# Mutating a minibinder against the molybdopterin synthase catalytic subunit

The starting design is a 63-residue minibinder that lays its first strand alongside a strand of its target, the molybdopterin synthase catalytic subunit. All structures and binding outcomes here come from computation, not measurement.

Target sequence: MEVLIKIKDTITVQEALDFIHTPECGGEVIFAGTVRNHTKQQPVTKLFYECYEEMALLEMHKIAQQVQEKWDVKKLAMLHAIGDKYPGELAVVIAVSSAHRGIAFDACEYTIDTLKETVPIWKKEFFDVEI

Starting design: RIKRRILNMELTLYKGDKKLSISLEVSFDYESDASKEKVDEIEKKMVEEFDKEMEEFLKKFNQ

Co-folded model of the target and the binder:
Amino acid sequence: MEVLIKIKDTITVQEALDFIHTPECGGEVIFAGTVRNHTKQQPVTKLFYECYEEMALLEMHKIAQQVQEKWDVKKLAMLHAIGDKYPGELAVVIAVSSAHRGIAFDACEYTIDTLKETVPIWKKEFFDVEI
Amino acid sequence: RIKRRILNMELTLYKGDKKLSISLEVSFDYESDASKEKVDEIEKKMVEEFDKEMEEFLKKFNQ
Repeated sequence: MEVLIKIKDTITVQEALDFIHTPECGGEVIFAGTVRNHTKQQPVTKLFYECYEEMALLEMHKIAQQVQEKWDVKKLAMLHAIGDKYPGELAVVIAVSSAHRGIAFDACEYTIDTLKETVPIWKKEFFDVEI
Repeated sequence: RIKRRILNMELTLYKGDKKLSISLEVSFDYESDASKEKVDEIEKKMVEEFDKEMEEFLKKFNQ
């Protein structure tokens, strides 16, 4: 299994797609997580993604190893944004290619769910109110 | 004349049967006519201390 793991300021779906695209695979699944315009009914004006980078990269590589053990995935990409993000901007891309779509869906869902549970990437939400 | 800047952060991590849950909200009040540079400096210092504490918690959780 070939793996692309990156944490950087700007990520794109195209970068992940270009990595996973291969003629030996007929199943490609992409999950794109974006910044929403609200959290807990409060309008959010800005988000800032931060991480403990060494641990985050180690945990993301562990996820890739778990995917390889569970499924015959050919390529896996995990891209996560850091820094200032605004509503509608891309926060995370998970991309998976396999021979057939069933494996790609299962591995993609496992990857994003596990990333959210184990990888130390967090968001800081900022608001100003008048009092 | 008074505004409040609020910072929220939530993080939940699982490692085996261990769970780390962090939920923080900090705020400070400022005059609406205060310079943007001064308000942003206060925020930056708060964020720096916040991040320092987060790293310490994550180190302990990863042990």

Binder residues 2, 4, 6 and 8 form backbone hydrogen bonds with target Ile131, Val129, Phe127 and Glu125, respectively. The binder's helix rests against target Phe126, Trp122, Pro120, Tyr52 and Met55. Each trial mutates the current lead, meaning the best design so far, and is compared with it.

## Trial 1: p.Met9Leu and p.Asn62Tyr

Binder Met9, in the first strand, touches target Trp122 and Lys124, while binder Asn62, at the helix's end, meets target Met55. With leucine and tyrosine in their places, the design is predicted to bind far better and becomes the current lead.

The leucine keeps the same partners. The tyrosine additionally reaches target Glu59 and Pro120 and hydrogen-bonds to the backbone of target Thr118. Its larger surface and hydroxyl plausibly explain the gain, although neither mutation is tested alone.

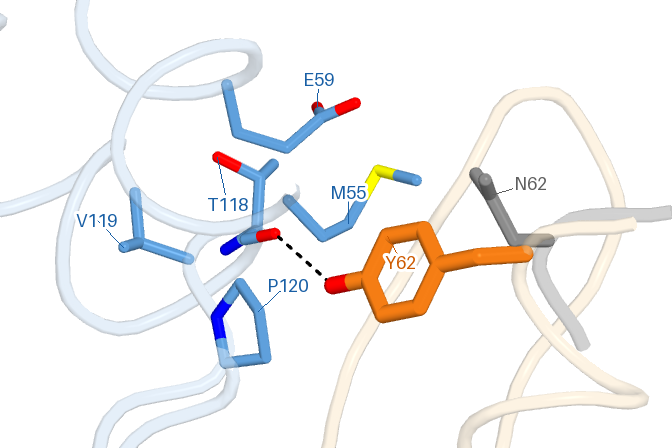
Binder p.Asn62Tyr, old side chain gray and new orange, with target Met55, Glu59, Thr118, Val119 and Pro120 in blue. Only one of the repeated predictions is pictured each time, with dashes for its possible hydrogen bonds; the text counts only contacts that most of the models share.

## Trial 2: p.Lys3Arg and p.Asn8Ala

In the binder's first strand, Lys3 lies against target Glu130 and Asn8 against target Phe127. Arginine and alanine here improve predicted binding, and both are carried forward.

The arginine adds a salt bridge to target Asp128, a hydrogen bond to its backbone and contact with target Val129. The alanine leaves target Phe127 but preserves strand pairing. Arginine's ability to donate several hydrogen bonds may contribute to the pair's gain.

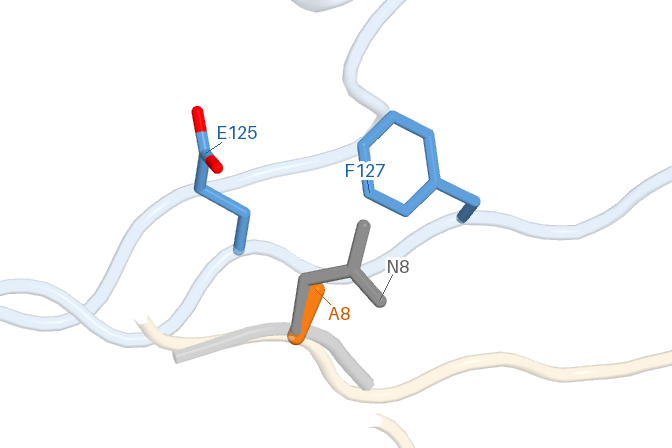
Binder p.Asn8Ala beside target Glu125 and Phe127.

## Trial 3: p.Arg4Met and p.Glu43Trp

Methionine replaces binder Arg4, a strand residue touching target Ile131, and tryptophan replaces binder Glu43, a helix residue touching target Phe126. The modelled interface deteriorates sharply, so both are dropped.

The new residues retain those partners, but binder Arg3 loses its hydrogen bond to the backbone of target Asp128. A bulky indole or the altered charges may disturb the neighbouring strand contacts.

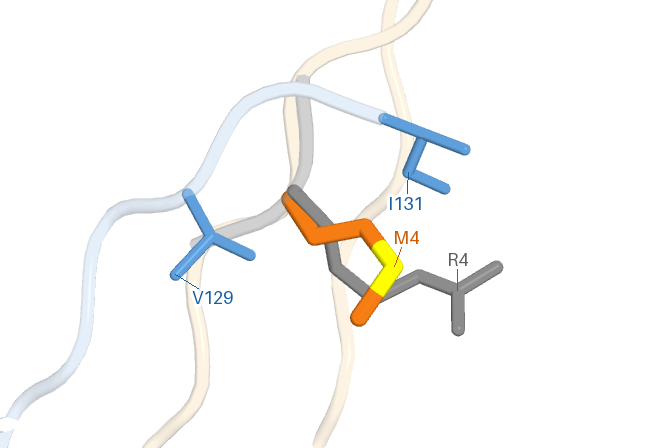
Binder p.Arg4Met with target Val129 and Ile131.

## Trial 4: p.Arg5Phe, p.Tyr14Lys and p.Leu20Gly

Binder Arg5 forms a salt bridge with target Asp128, and binder Tyr14, further along the strand, leans on target Glu117. Leu20, in the binder's second strand, has no lasting target contact. The triple mutant ranks better and becomes the current lead.

The phenylalanine meets target Phe126, the lysine keeps only the backbone bond to target Glu117, and the glycine stays off the interface. Aromatic packing may outweigh the lost salt bridge, but the three effects are not separated here.

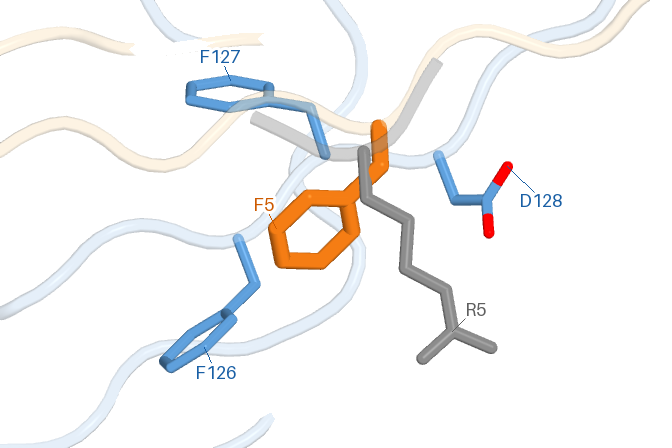
Binder p.Arg5Phe near target Phe126, Phe127 and Asp128.

## Trial 5: p.Ile2Ala and p.Leu11Tyr

Along the binder's first strand, Ile2, on target Ile131, shrinks to alanine, and Leu11, on target Trp122, grows to tyrosine. Predicted binding is essentially unchanged, and the current lead stays.

Both contacts survive. The tyrosine also reaches target Ile121 and hydrogen-bonds to the backbone of target Val119, while binder Leu9 leaves target Trp122. Gains and losses may cancel.

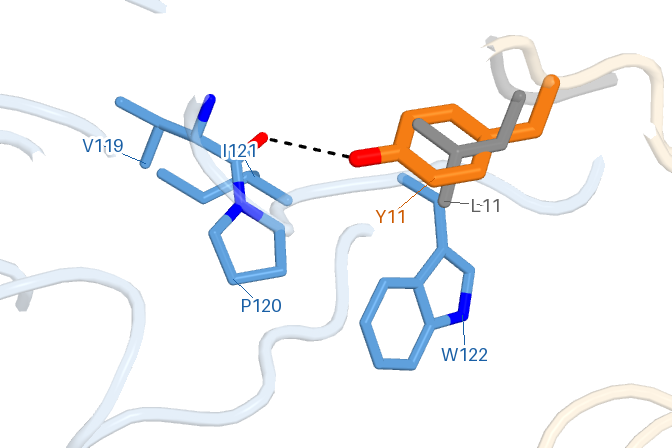
Binder p.Leu11Tyr with target Val119, Pro120, Ile121 and Trp122.

## Trial 6: p.Leu7Ser and p.Asp51Arg

Binder Leu7 rests on target Lys124 and Phe126. From the helix, binder Asp51 forms a salt bridge with that same lysine, close to target Glu50. With serine and arginine substituted, the design is predicted to bind far worse and is set aside.

The serine makes a backbone bond to target Glu125 but loses the packing, and the arginine finds no steady partner. Removing both nonpolar cover and a complementary charge from target Lys124 probably accounts for the drop.

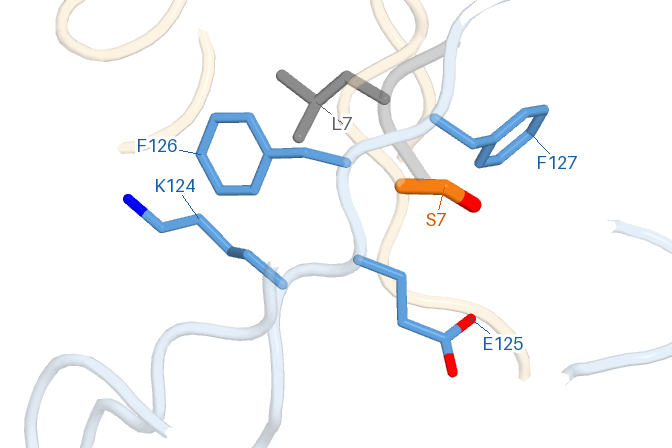
Binder p.Leu7Ser facing target Lys124, Glu125, Phe126 and Phe127.

## Trial 7: p.Lys14Tyr and p.Tyr62Asn

Two binder residues revert: Lys14, backbone-bonded to target Glu117, and Tyr62, now against target Tyr52, Met55 and Pro120. Predicted binding is reduced, and neither reversion is kept.

Binder Tyr14 regains its packing on target Glu117, but the asparagine only grazes target Tyr52 and Met55. Binder Lys15 also loses its salt bridge to target Glu59. A small amide seems a poor substitute for a ring on this largely nonpolar patch.

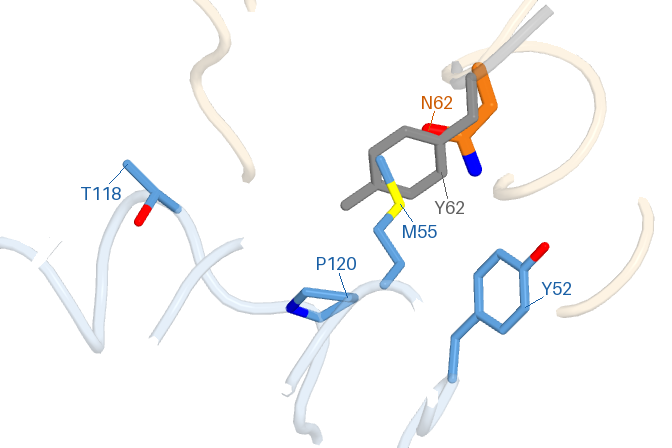
Binder p.Tyr62Asn among target Tyr52, Met55, Thr118 and Pro120.

## Trial 8: p.Ile2Val and p.Arg4Val

Binder Ile2 and Arg4, both touching target Ile131, become valines. The variant ranks about level with the current lead, which is retained.

Both backbone pairings persist, although binder Val2 stops packing on target Ile131. Valine suits strands, and these positions appear to work mainly through their backbones.

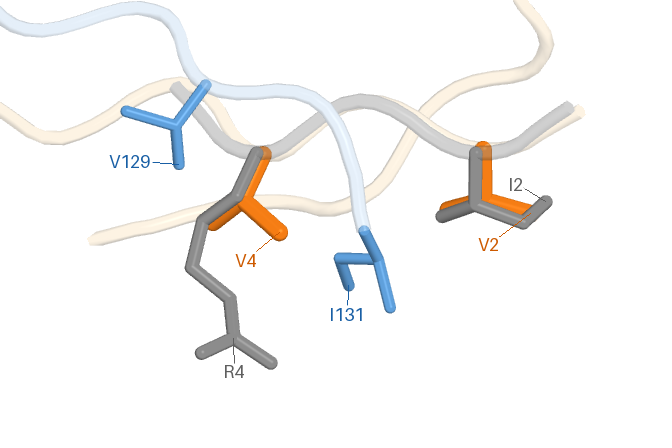
Binder p.Ile2Val and p.Arg4Val alongside target Val129 and Ile131.

## Trial 9: p.Arg3Lys and p.Lys14Tyr

Binder Arg3, which engages target Asp128 and Val129, and binder Lys14, paired with target Glu117, return to their starting identities. The modelled interface holds steady, and the current lead stands.

The lysine at position 3 touches only target Glu130, while the tyrosine adds packing on target Glu117. Unless the effects offset each other, neither side chain matters much, which points to position 62 as the cause of the loss in trial 7.

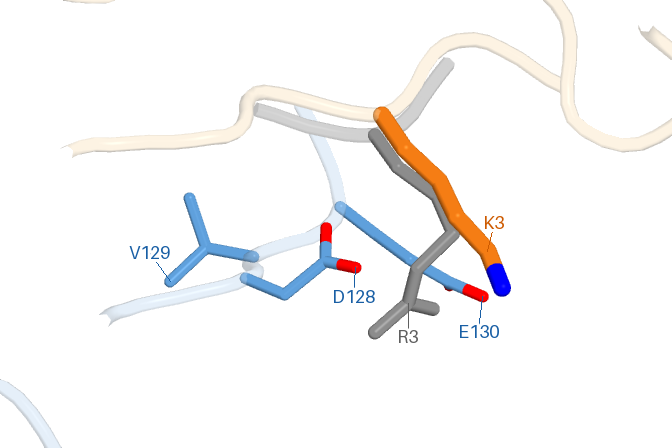
Binder p.Arg3Lys with target Asp128, Val129 and Glu130.

## Trial 10: p.Ile2Asn and p.Lys15His

Binder Ile2 contacts target Ile131. Far along the same strand, binder Lys15 forms a salt bridge with target Glu59 near the positive target Lys62. Asparagine and histidine leave predicted binding about the same and are not adopted.

The asparagine preserves isoleucine's contacts, and the histidine hydrogen-bonds to target Glu59. Giving up lysine may remove an attraction and a repulsion together.

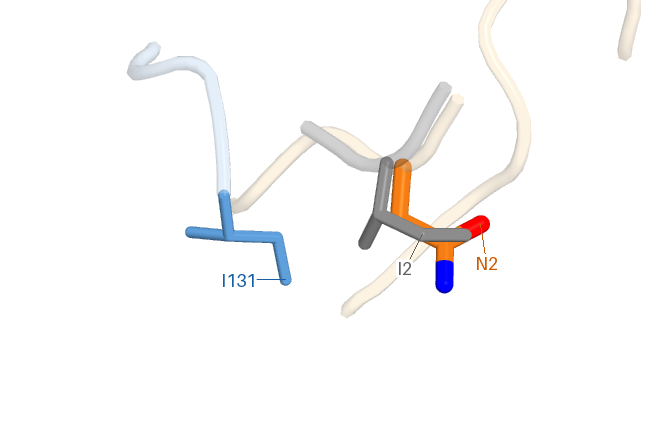
Binder p.Ile2Asn next to target Ile131.

## Trial 11: p.Arg1Met and p.Lys15Ile

Nonpolar residues replace the binder's terminal Arg1 and its Lys15, which form salt bridges with target Glu130 and Glu59, respectively. The design ranks much as before, leaving the current lead in place.

The methionine lies against target Glu130, and the isoleucine against target Glu59 and Thr118. At these ends of the interface, packing seems to serve as well as charge pairing.

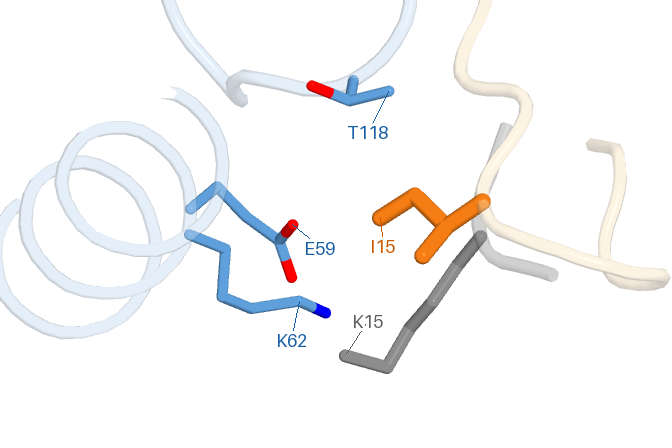
Binder p.Lys15Ile near target Glu59, Lys62 and Thr118.

## Trial 12: p.Phe5Leu, p.Ala8Ser and p.Met54Leu

Binder Phe5 touches target Phe126, binder Ala8 pairs with target Glu125, and binder Met54 reaches from the helix to target Trp122. Mutating all three makes the design rank worse, and it is discarded.

Binder Leu5 leaves target Phe126 and merely brushes target Phe127 and Asp128, whereas the other two positions keep their partners. The lost aromatic contact is a likely cause, though branched leucine may also fit position 54 less well than flexible methionine.

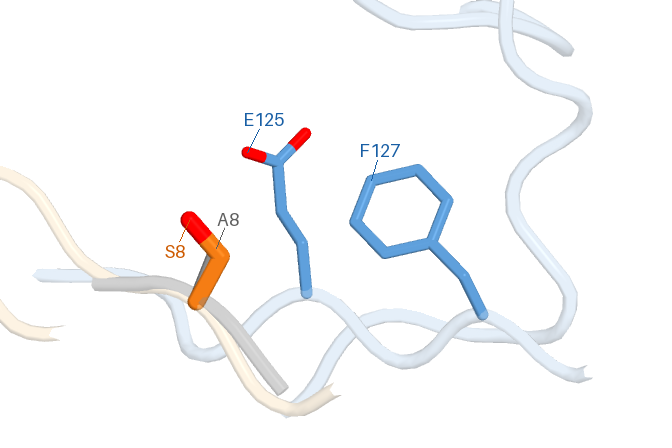
Binder p.Ala8Ser beside target Glu125 and Phe127.

## Trial 13: p.Leu11Phe and p.Asp51His

Phenylalanine replaces binder Leu11 on target Trp122, and histidine replaces binder Asp51, the salt-bridge partner of target Lys124. Predicted binding is greatly reduced, and the current lead remains.

The variant cannot be placed reliably on the target, so its contacts are unknown. Losing the carboxylate would fit trial 6, but crowding by the phenylalanine cannot be excluded.

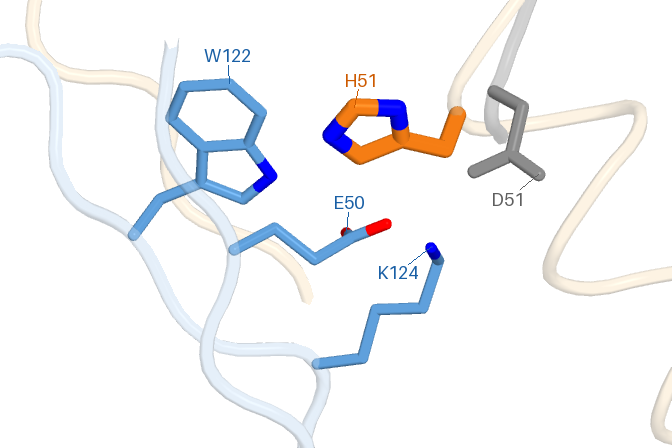
Binder p.Asp51His, superimposed on the current lead's pose, with target Glu50, Trp122 and Lys124.

## Trial 14: p.Ile6Met, p.Lys15Ala and p.Tyr30Arg

Binder Ile6 sits on target Phe127, binder Lys15 pairs with target Glu59, and binder Tyr30 hydrogen-bonds from the second strand to target Asp128. The triple mutant is predicted to bind about equally well and is not taken forward.

The methionine keeps isoleucine's contacts, the alanine has no steady partner, and the arginine forms a salt bridge with target Asp128. One charge pair may replace the other, or both may matter little.

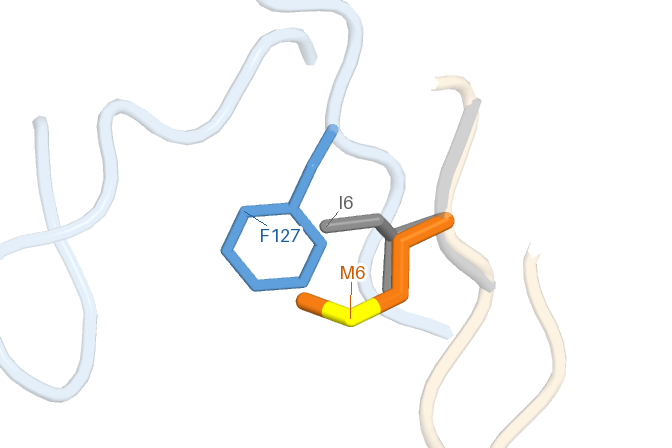
Binder p.Ile6Met with target Phe127.

## Trial 15: p.Arg1Gly, p.Met54Leu and p.Tyr62Phe

This trial alters binder Arg1, paired with target Glu130; binder Met54, on target Trp122; and binder Tyr62, on target Tyr52, Met55 and Pro120. The modelled interface deteriorates, and the mutations are dropped.

The glycine loses the salt bridge, and binder Val47 leaves target Phe126, but the leucine and phenylalanine keep their partners. Since trial 11 tolerates losing that bridge, altered shape at position 54 or the missing hydroxyl at 62 may be responsible.

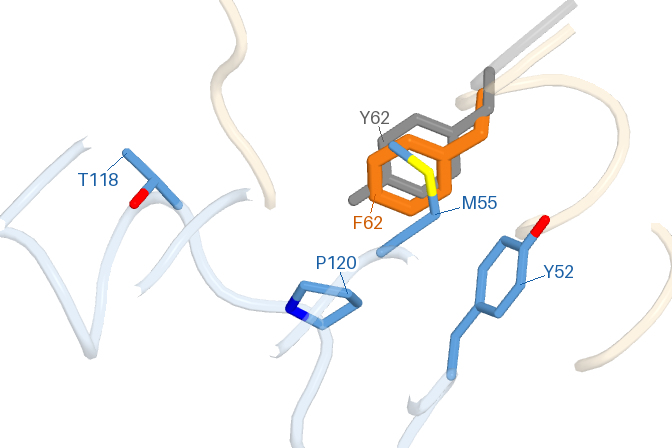
Binder p.Tyr62Phe among target Tyr52, Met55, Thr118 and Pro120.

## Trial 16: p.Leu7Lys, p.Thr12His and p.Lys15Asn

Three residues of the binder's first strand change: Leu7, on target Lys124 and Phe126; Thr12, skimming target Lys116 and Glu117; and Lys15, paired with target Glu59. The result ranks far worse and is not kept.

Binder Lys7 instead contacts target Glu125 and Phe127, and backbone pairing with target Ile131 passes from binder Ile2 to Arg1. The histidine and asparagine make only glancing contacts. The strand seems to slip out of register, perhaps because a positive residue replaces the leucine beside target Lys124.

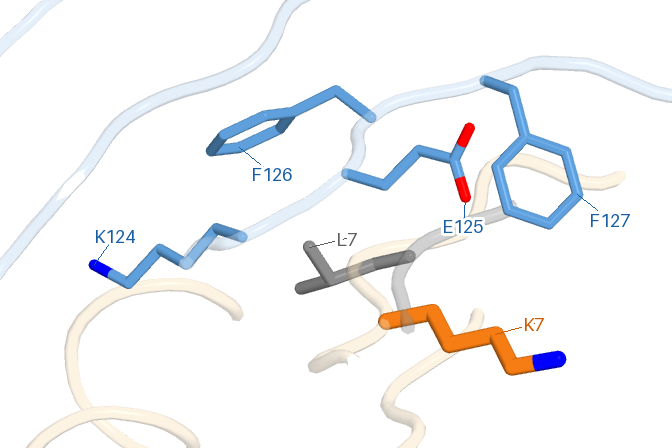
Binder p.Leu7Lys with target Lys124, Glu125, Phe126 and Phe127.

## Trial 17: p.Arg1Met and p.Leu58Ile

Binder Arg1, paired with target Glu130, becomes methionine, and binder Leu58, a helix residue on target Trp122, becomes isoleucine. Predicted binding is effectively unchanged, so the current lead stays.

The methionine rests on target Glu130, and the isoleucine touches target Tyr52 as well as Trp122. Either nonpolar isomer appears to suit position 58.

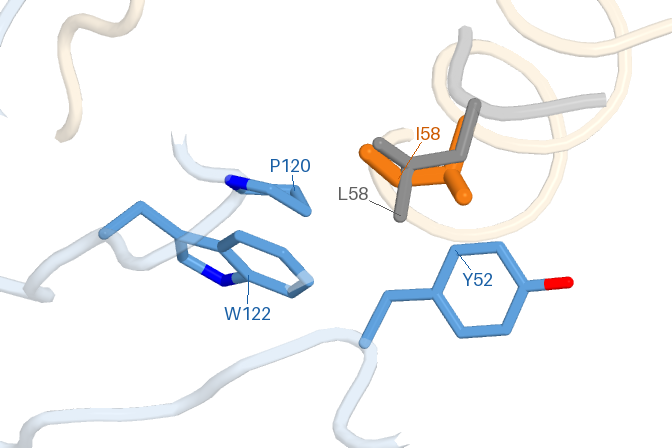
Binder p.Leu58Ile near target Tyr52, Pro120 and Trp122.

## Trial 18: p.Leu7Val, p.Ala8Ser and p.Tyr62Phe

Binder Leu7 covers target Lys124 and Phe126, binder Ala8 pairs with target Glu125, and binder Tyr62 meets target Tyr52, Met55 and Pro120. With valine, serine and phenylalanine, the design is predicted to bind worse and is set aside.

All three keep their partners, so the contacts do not explain the loss. The serine and phenylalanine each appear in another lower-ranking variant, but neither is tested alone.

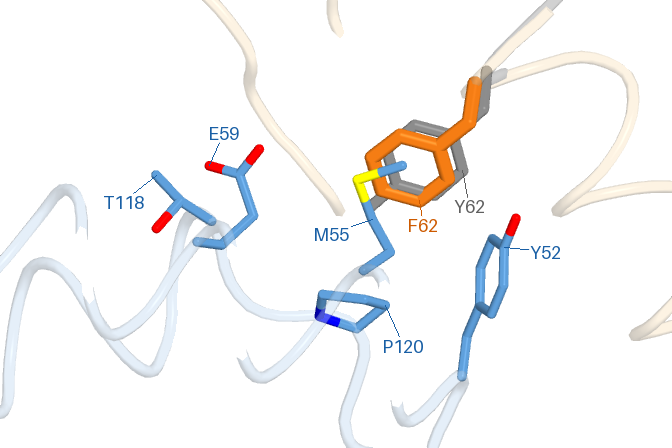
Binder p.Tyr62Phe with target Tyr52, Met55, Glu59, Thr118 and Pro120.

## The final design

The best design overall comes from trial 4 and carries p.Lys3Arg, p.Arg5Phe, p.Asn8Ala, p.Met9Leu, p.Tyr14Lys, p.Leu20Gly and p.Asn62Tyr. It is predicted to bind far better than the start, with a confidently modelled interface.

Final sequence: RIRRFILALELTLKKGDKKGSISLEVSFDYESDASKEKVDEIEKKMVEEFDKEMEEFLKKFYQ

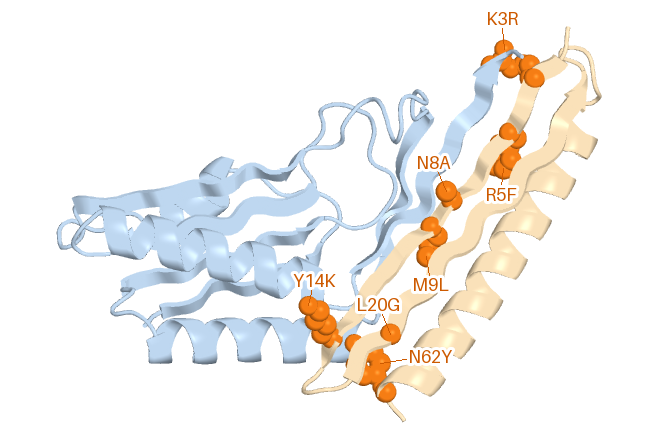
The final complex, with the target pale blue, the binder pale orange and side chains that differ from the start as orange spheres.

## What this target wants from a binder

The predictions favor a strand held in register by backbone bonds from binder positions 2, 4, 6 and 8, with a further bond from position 14. Side-chain preferences are less certain, because mutations come in groups. The strongest signal surrounds target Lys124, where the models favor binder Leu7 for packing and binder Asp51 for charge pairing.

They also favor an aromatic ring at binder position 5 against target Phe126, and tyrosine at 62 against target Tyr52, Met55 and Pro120. Nonpolar binder residues at 9, 11, 54 and 58 surround target Trp122, with methionine the safer choice at 54. Binder positions 1, 2, 3, 14 and 15 tolerate some variety.

The changes to avoid, on these predictions, are polar or charged residues at binder position 7, loss of the acid at 51, a small polar residue at 62 and possibly a bulky ring at 43.